# Side-chain replacements in a nanobody against a SiaC family protein

The starting design was a 122-residue nanobody (VHH) with no well-defined way of sitting on its target, a SiaC family regulatory phosphoprotein domain-containing protein from Bacteroidota. All structures and outcomes here came from computer prediction, and none was measured at the bench.

Target sequence: MDVINIQGTDDTPSVILDKASGKFEISGRSLPEDVNMFYEPILDWIDLYSEDPNDRTEFSFKLEYFNTASSKIILDILLKLEEIMEKGKEVVIKWHYHEDEEDMLEAGEEYADIVEIPFDYVLYND

Starting nanobody: EVQLQASGGGFVQPGGSLRLSCAASGADLSSYNAGWFRQAPGKEREFVSAITGGSSNRHYYADSVKGRFTISRDNSKNTVYLQMNSLRAEDTATYYCAWEEGRRPVGGTEYWGQGTQVTVSS

This is the structural model for those sequences.
Amino acid sequence: MDVINIQGTDDTPSVILDKASGKFEISGRSLPEDVNMFYEPILDWIDLYSEDPNDRTEFSFKLEYFNTASSKIILDILLKLEEIMEKGKEVVIKWHYHEDEEDMLEAGEEYADIVEIPFDYVLYND
Amino acid sequence: EVQLQASGGGFVQPGGSLRLSCAASGADLSSYNAGWFRQAPGKEREFVSAITGGSSNRHYYADSVKGRFTISRDNSKNTVYLQMNSLRAEDTATYYCAWEEGRRPVGGTEYWGQGTQVTVSS
């Protein structure tokens, strides 16, 4: 599979999707003007990956900030990853949050209530 | 019916200052995130600054404005502000404010203002 390696900007996240290395990460800020245009190749990549996934997928979200349109796409990503578990493969979401940002932790908990994927909440400082 | 009114734009020389305001009416948006975006003619809209709502109180800035612009909010007036100092020609744009319910998996809402023009020219 081709590797996705998108460099982030002030309003679009960095994205690394690499099956061979097992690195799956969306980080930075997600405020794209056209959220569907930005995320379409990412969603297509995950669809292809789900046809022959790794035995274990650790998918990381390390978002400083994301808008309402992005929050809906994040749910779409999570639902696609949940399909991998239906094939008997392991999926874990690494949901990163900053120690003084309870709203980000709460957002992760809301997603975890909707999907059946286990979440691992990862505290970070910088 | 929520309405946003952005104001405070104008003409200013390089090095000058302006203060933008964006007042929301029709609902209490204190839990919403608020932000500023800008668009110069022929360019895509770009992020300028954002401030989170609710119990979170984080401020975000585009690299190009960090140290020169300051975002703040006054929830009693349902208003977000952008203090713009040390203005440069490249800051010339229409500035739009937005309020959004962000970080909701389902049912999030966003509101946009009609914009205010900022022109930096000698």

Numbering runs sequentially along each chain, with no antibody scheme. Each variant was made from, and compared with, the best design up to that point, called the baseline.

## S55H

Replacing S55 in the nanobody's CDR2 with histidine left predicted affinity about the same. A small hydroxyl side chain gave way to a larger polar ring, but neither version had a reliable placement on the target, so there were no contacts to compare. The serine stayed.

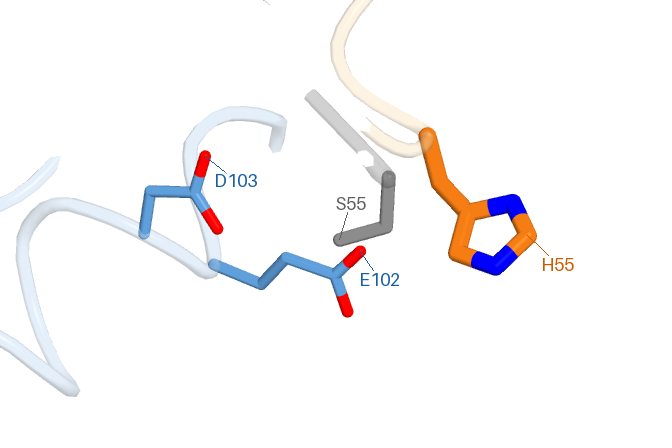
S55H near target E102 and D103, with the old side chain in gray, the new one in orange and target residues in blue. Dashes in these pictures mark polar contacts in a single prediction; the description keeps to bonds found in a majority of the models.

## E101Y

Tyrosine in place of the binder's CDR3 residue E101 ranked worse. The replacement removed a negative charge and added an aromatic ring, which might seem sensible against an acidic target. The binding mode remained uncertain, however, and offered no explanation for the decline.

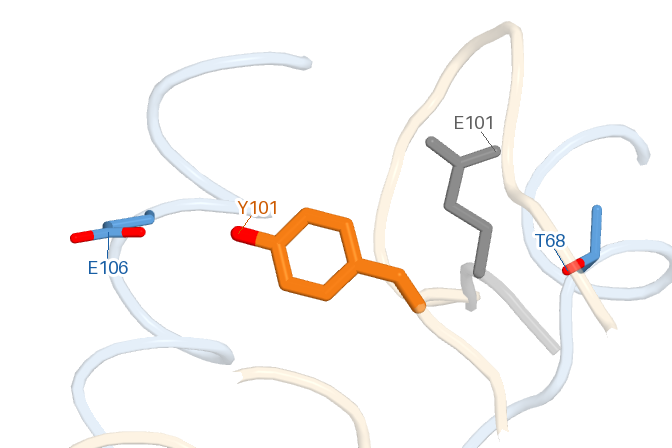
Binder E101Y, shown with target T68 and E106.

## G102A

Predicted affinity was lower when G102 in CDR3 became alanine. Glycine permits backbone shapes that other residues adopt poorly, so even a methyl group may have restricted the loop. That was only a possibility, since the complex was unsettled with either residue.

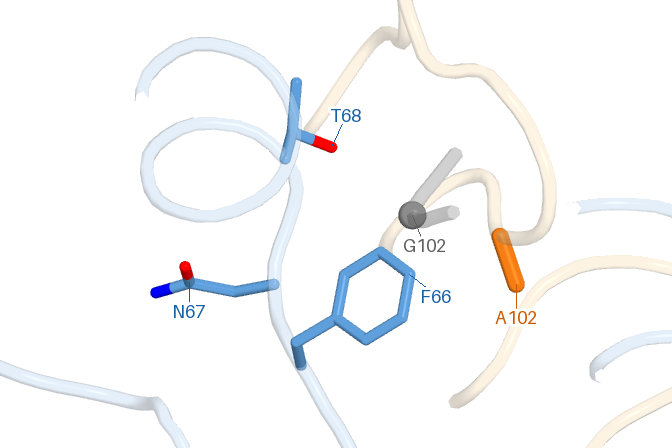
Binder G102A beside target F66, N67 and T68.

## R104Y

The CDR3 replacement R104Y ranked below the baseline. It exchanged a flexible, positively charged side chain for a neutral aromatic one. With no trustworthy arrangement of the two proteins before or after, the loss could not be tied to a particular contact.

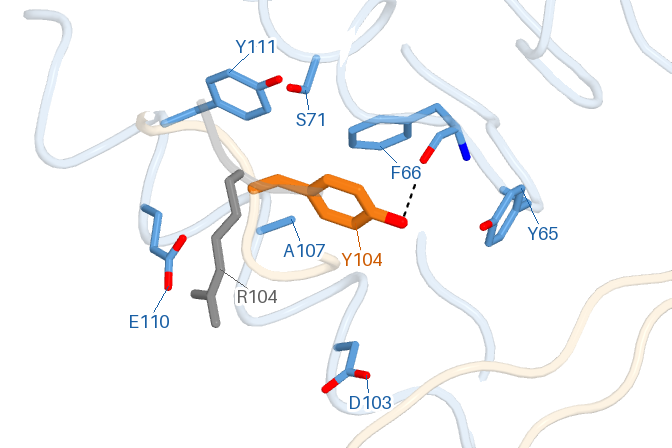
Binder R104Y amid target residues including Y65, F66, S71 and Y111.

## R103V

Putting valine at the binder's position 103, also in CDR3, lowered predicted affinity. Valine is short and branched, with neither the reach nor the charge of arginine. The nanobody still lacked a definite position on the target, leaving it unclear which difference mattered.

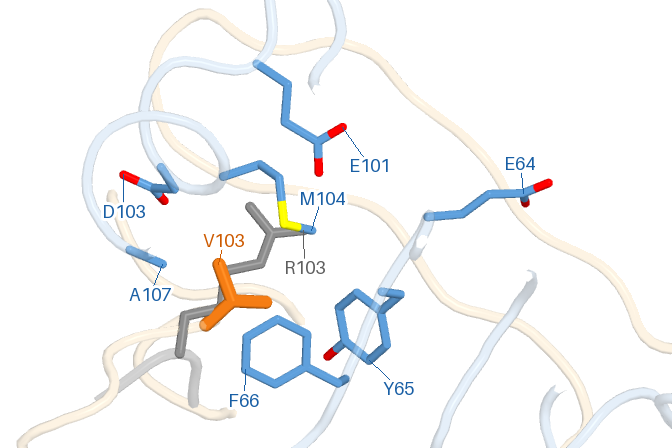
Binder R103V, with target Y65, F66, M104 and their neighbors.

## R104H

With histidine replacing binder R104, the ranking hardly moved, and the docking stayed ambiguous. Histidine is mostly uncharged at neutral pH, so the result suggested that a full positive charge was not essential here. Arginine was retained.

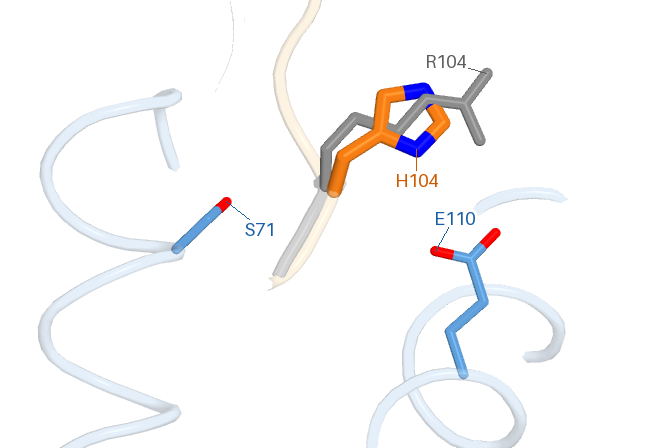
Binder R104H alongside target S71 and E110.

## G102E

Glutamate at the binder's G102 gave a worse ranking. There were again no dependable contacts to interpret. Alanine and glutamate differ considerably, and their shared decline was consistent with this part of CDR3 needing the flexibility or small size of glycine.

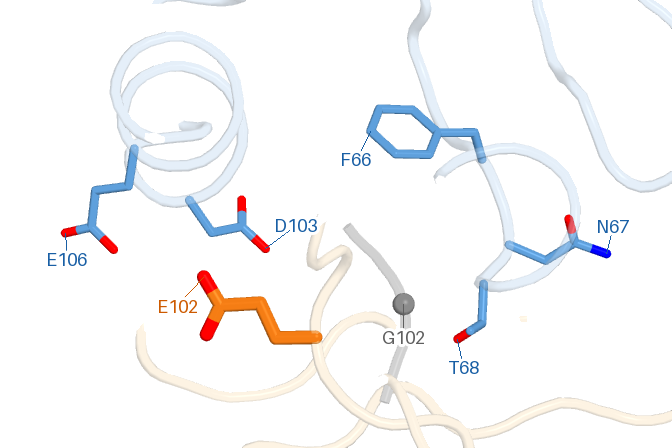
Binder G102E near target F66, N67, T68, D103 and E106.

## R103K

The conservative CDR3 replacement R103K made no real difference to predicted affinity. Lysine preserved the positive charge and much of the length of arginine, and it likewise left the binding mode undefined. The starting design remained the baseline.

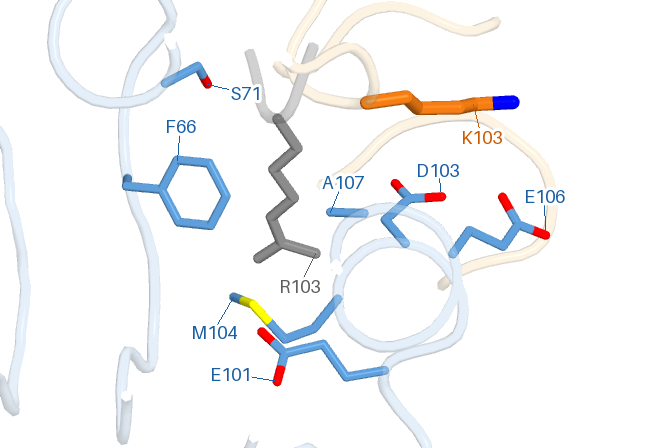
Binder R103K, with target residues including F66, E101, D103 and M104.

## E101F

Changing binder E101 to phenylalanine ranked worse. As with tyrosine, an aromatic ring at this CDR3 position failed to produce a credible complex. Removing the ring's hydroxyl evidently did not solve the problem, though no contacts showed why glutamate was preferred.

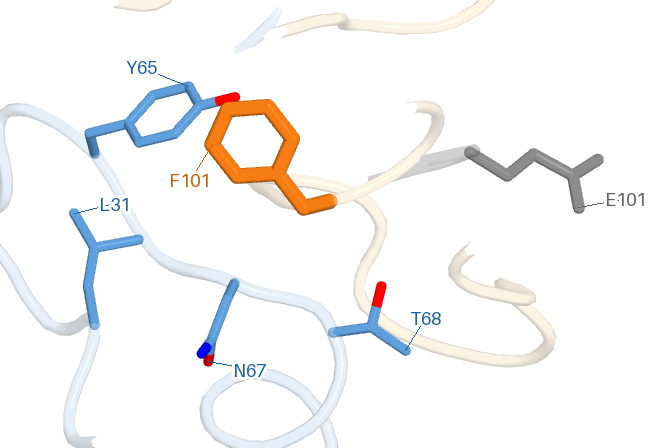
Binder E101F with target L31, Y65, N67 and T68, the old binder laid onto the new pose.

## R104L

Leucine at binder position 104 brought predicted affinity down, and the placement stayed uncertain. Both leucine and tyrosine had now done worse than arginine, while histidine had matched it. The position may have favored more polar side chains, but no interface was available to support that reading.

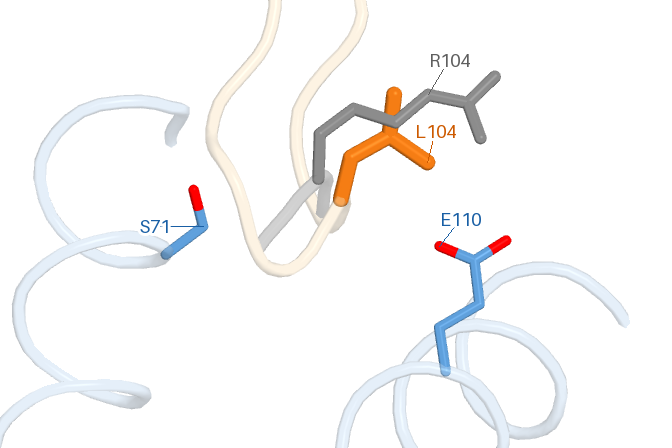
Binder R104L next to target S71 and E110.

## R103W

Tryptophan in place of binder R103 ranked far better. Where the arginine version had no clear binding mode, this variant had a defined interface. W103 lay against target Y65 and F66 in one loop, E101 in another, and the helical residues D103 and M104. It also formed a hydrogen bond to the backbone of target F66.

The indole of tryptophan offers a broad, rigid surface for aromatic and methionine neighbors, along with an NH that can donate a hydrogen bond. That combination probably anchored the loop. Valine was greasy but small, and arginine and lysine were long but flexible and charged. The R103W variant became the baseline.

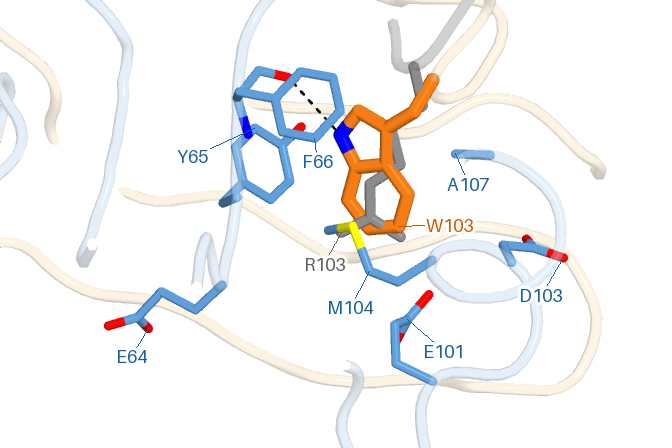
Binder R103W among target E64, Y65, F66, E101, D103, M104 and A107.

## A50W

Predicted affinity fell sharply when A50 in CDR2 was replaced with tryptophan. The alanine had rested against target Y65, and with the larger residue the complex lost its defined arrangement. Most likely there was room for a methyl group here but not an indole. Target Y65 also touched binder W103, so crowding it may have disturbed that anchor.

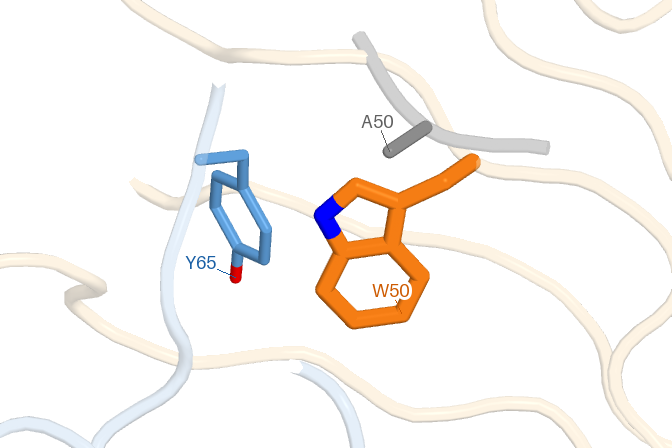
Binder A50W and target Y65.

## W103N

The variant with asparagine replacing binder W103 ranked far worse. The tryptophan had covered target Y65, F66, E101, D103 and M104 and bonded to the F66 backbone, whereas the asparagine version could not be placed with any certainty. Asparagine can also donate a hydrogen bond, so that ability alone appeared insufficient without the reach and surface of the ring. W103 was kept.

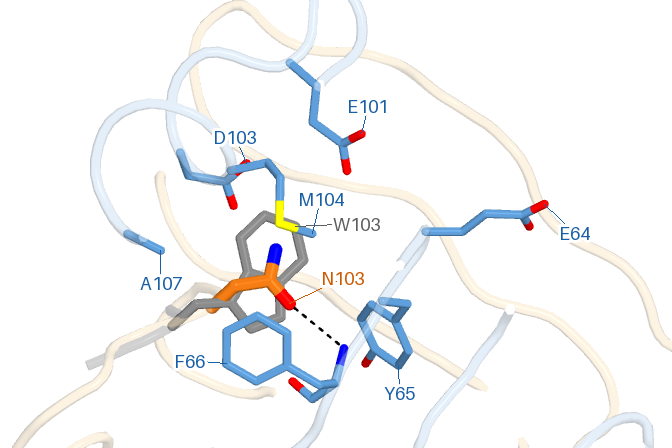
Binder W103N, with target Y65, F66, M104 and surrounding residues.

## R58L

Swapping R58 in CDR2 for leucine made predicted affinity much lower. The arginine had formed salt bridges with target D100 and D126, hydrogen-bonded to H98 on a target strand, and lain along H98, D100 and E101. Leucine still touched D100 and E101 but made none of the polar interactions. This acidic patch apparently needed a long, positive hydrogen-bond donor, and plain hydrocarbon was a poor substitute.

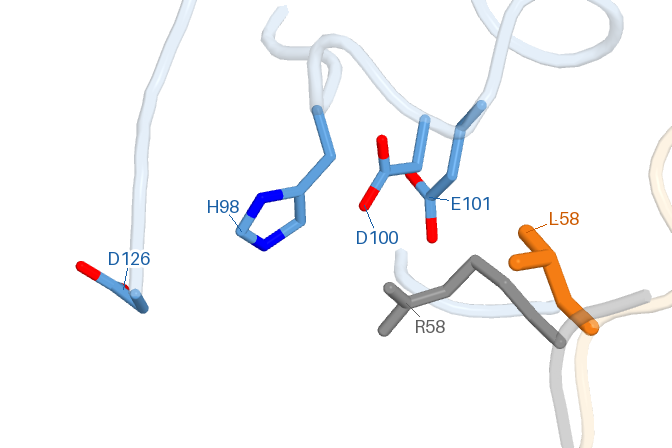
Binder R58L facing target H98, D100, E101 and D126.

## T52D

Aspartate at CDR2 position 52 ranked far behind the baseline. The original threonine had leaned on target Y65, while D52 gave up that contact and put a negative charge near target E101.

The effects spread to neighboring binder residues. S56 lost its hydrogen bond to target E101, Y60 lost its bond to the backbone of target E64, and R58 lost its close fit against target D100, although it gained a salt bridge with E101. Repulsion between the carboxylates was the likely cause of the disruption, and the new salt bridge did not make up for it.

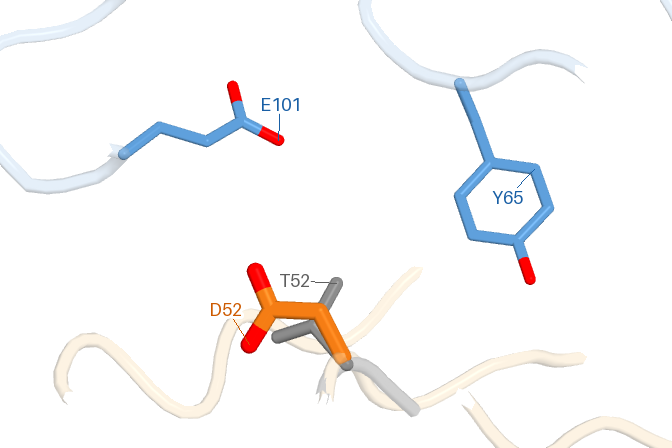
Binder T52D with target Y65 and E101.

## V106W

Enlarging V106 in CDR3 to tryptophan resulted in lower predicted affinity. Valine had only grazed L75 and I114 on the target's helices, and tryptophan made fuller contact with I114. Elsewhere, binder R58 gained a salt bridge with target E101, but binder S56 lost its hydrogen bond to that residue and W103 no longer lay against it. The extra bulk may have shifted the nanobody, improving a peripheral contact at the expense of central ones.

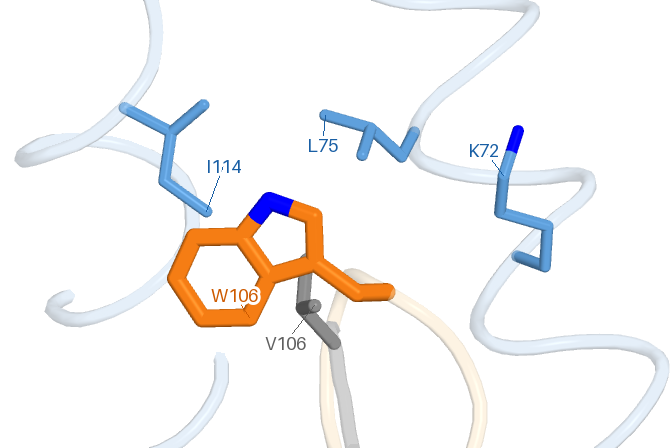
Binder V106W near target K72, L75 and I114.

## E110A

Trimming the binder's E110, in CDR3, to alanine ranked better. Both side chains merely brushed target T68, so the contacts did not explain the gain. Removing a negative charge may have helped against this acidic protein, but that was an inference from overall charge. E110A was carried forward alongside R103W in the new baseline.

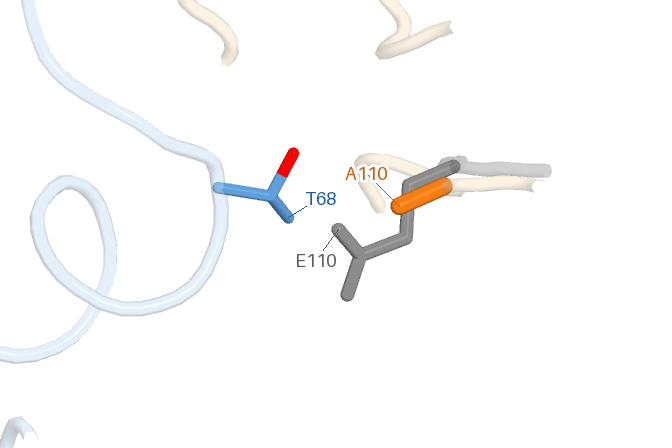
Binder E110A beside target T68.

## T52S

Predicted affinity was higher with serine replacing T52 in CDR2. Threonine had touched target Y65, whereas serine hydrogen-bonded to target E101. Binder S55 lost a hydrogen bond to target D103, yet the variant still came out ahead.

Without the methyl group, the hydroxyl may have been freer to turn toward the glutamate. This fitted the aspartate result too: beside target E101, a small neutral donor was favored and another carboxylate was not. T52S was kept.

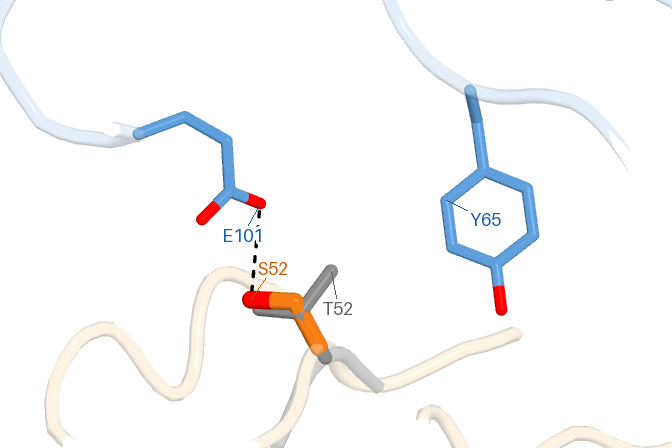
Binder T52S with target Y65 and E101.

## The final design

The best design overall combined R103W, E110A and T52S. It ranked far better than the start, and its interface was predicted with confidence.

Final nanobody: EVQLQASGGGFVQPGGSLRLSCAASGADLSSYNAGWFRQAPGKEREFVSAISGGSSNRHYYADSVKGRFTISRDNSKNTVYLQMNSLRAEDTATYYCAWEEGWRPVGGTAYWGQGTQVTVSS

Target Y65 was surrounded by binder N33, A50, Y60 and W103, while target E101 received hydrogen bonds from binder S52, S56 and Y60. R58 bonded to target H98 and paired with D126. In CDR3, E100 contacted target N67 and the T68 backbone, and P105 rested on the helix bearing target E110, Y111 and I114.

The framework contributed as well. Binder F47 lay against target R29 and L31, and the backbones of R45, F47, Y61 and D63 hydrogen-bonded to target E33, D11, R29 and D10, respectively. Like charges remained close together at binder E44 and target E33, and at binder D63 and target D10. Neither pair was tested.

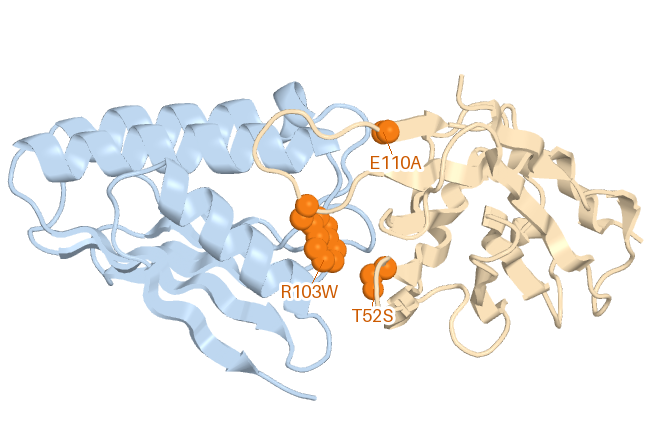
The final complex, with the target in pale blue, the binder in pale orange and side chains that differ from the start as orange spheres.

## What this target wants from a binder

Above all, the predictions favored tryptophan at binder position 103, covering the site around target Y65, F66 and M104 and bonding to the F66 backbone. The adjoining acidic patch favored arginine at binder position 58 and neutral hydrogen-bond donors around target E101, with serine the best residue tried at position 52. Alanine suited position 50, against target Y65, and was preferred to glutamate at binder position 110.

The predictions argued against tryptophan at binder positions 50 and 106, a negative charge beside target E101, and the loss of either W103 or R58. They also favored leaving binder E101, G102 and R104 alone, although that evidence came from variants with no settled binding mode and was correspondingly weaker.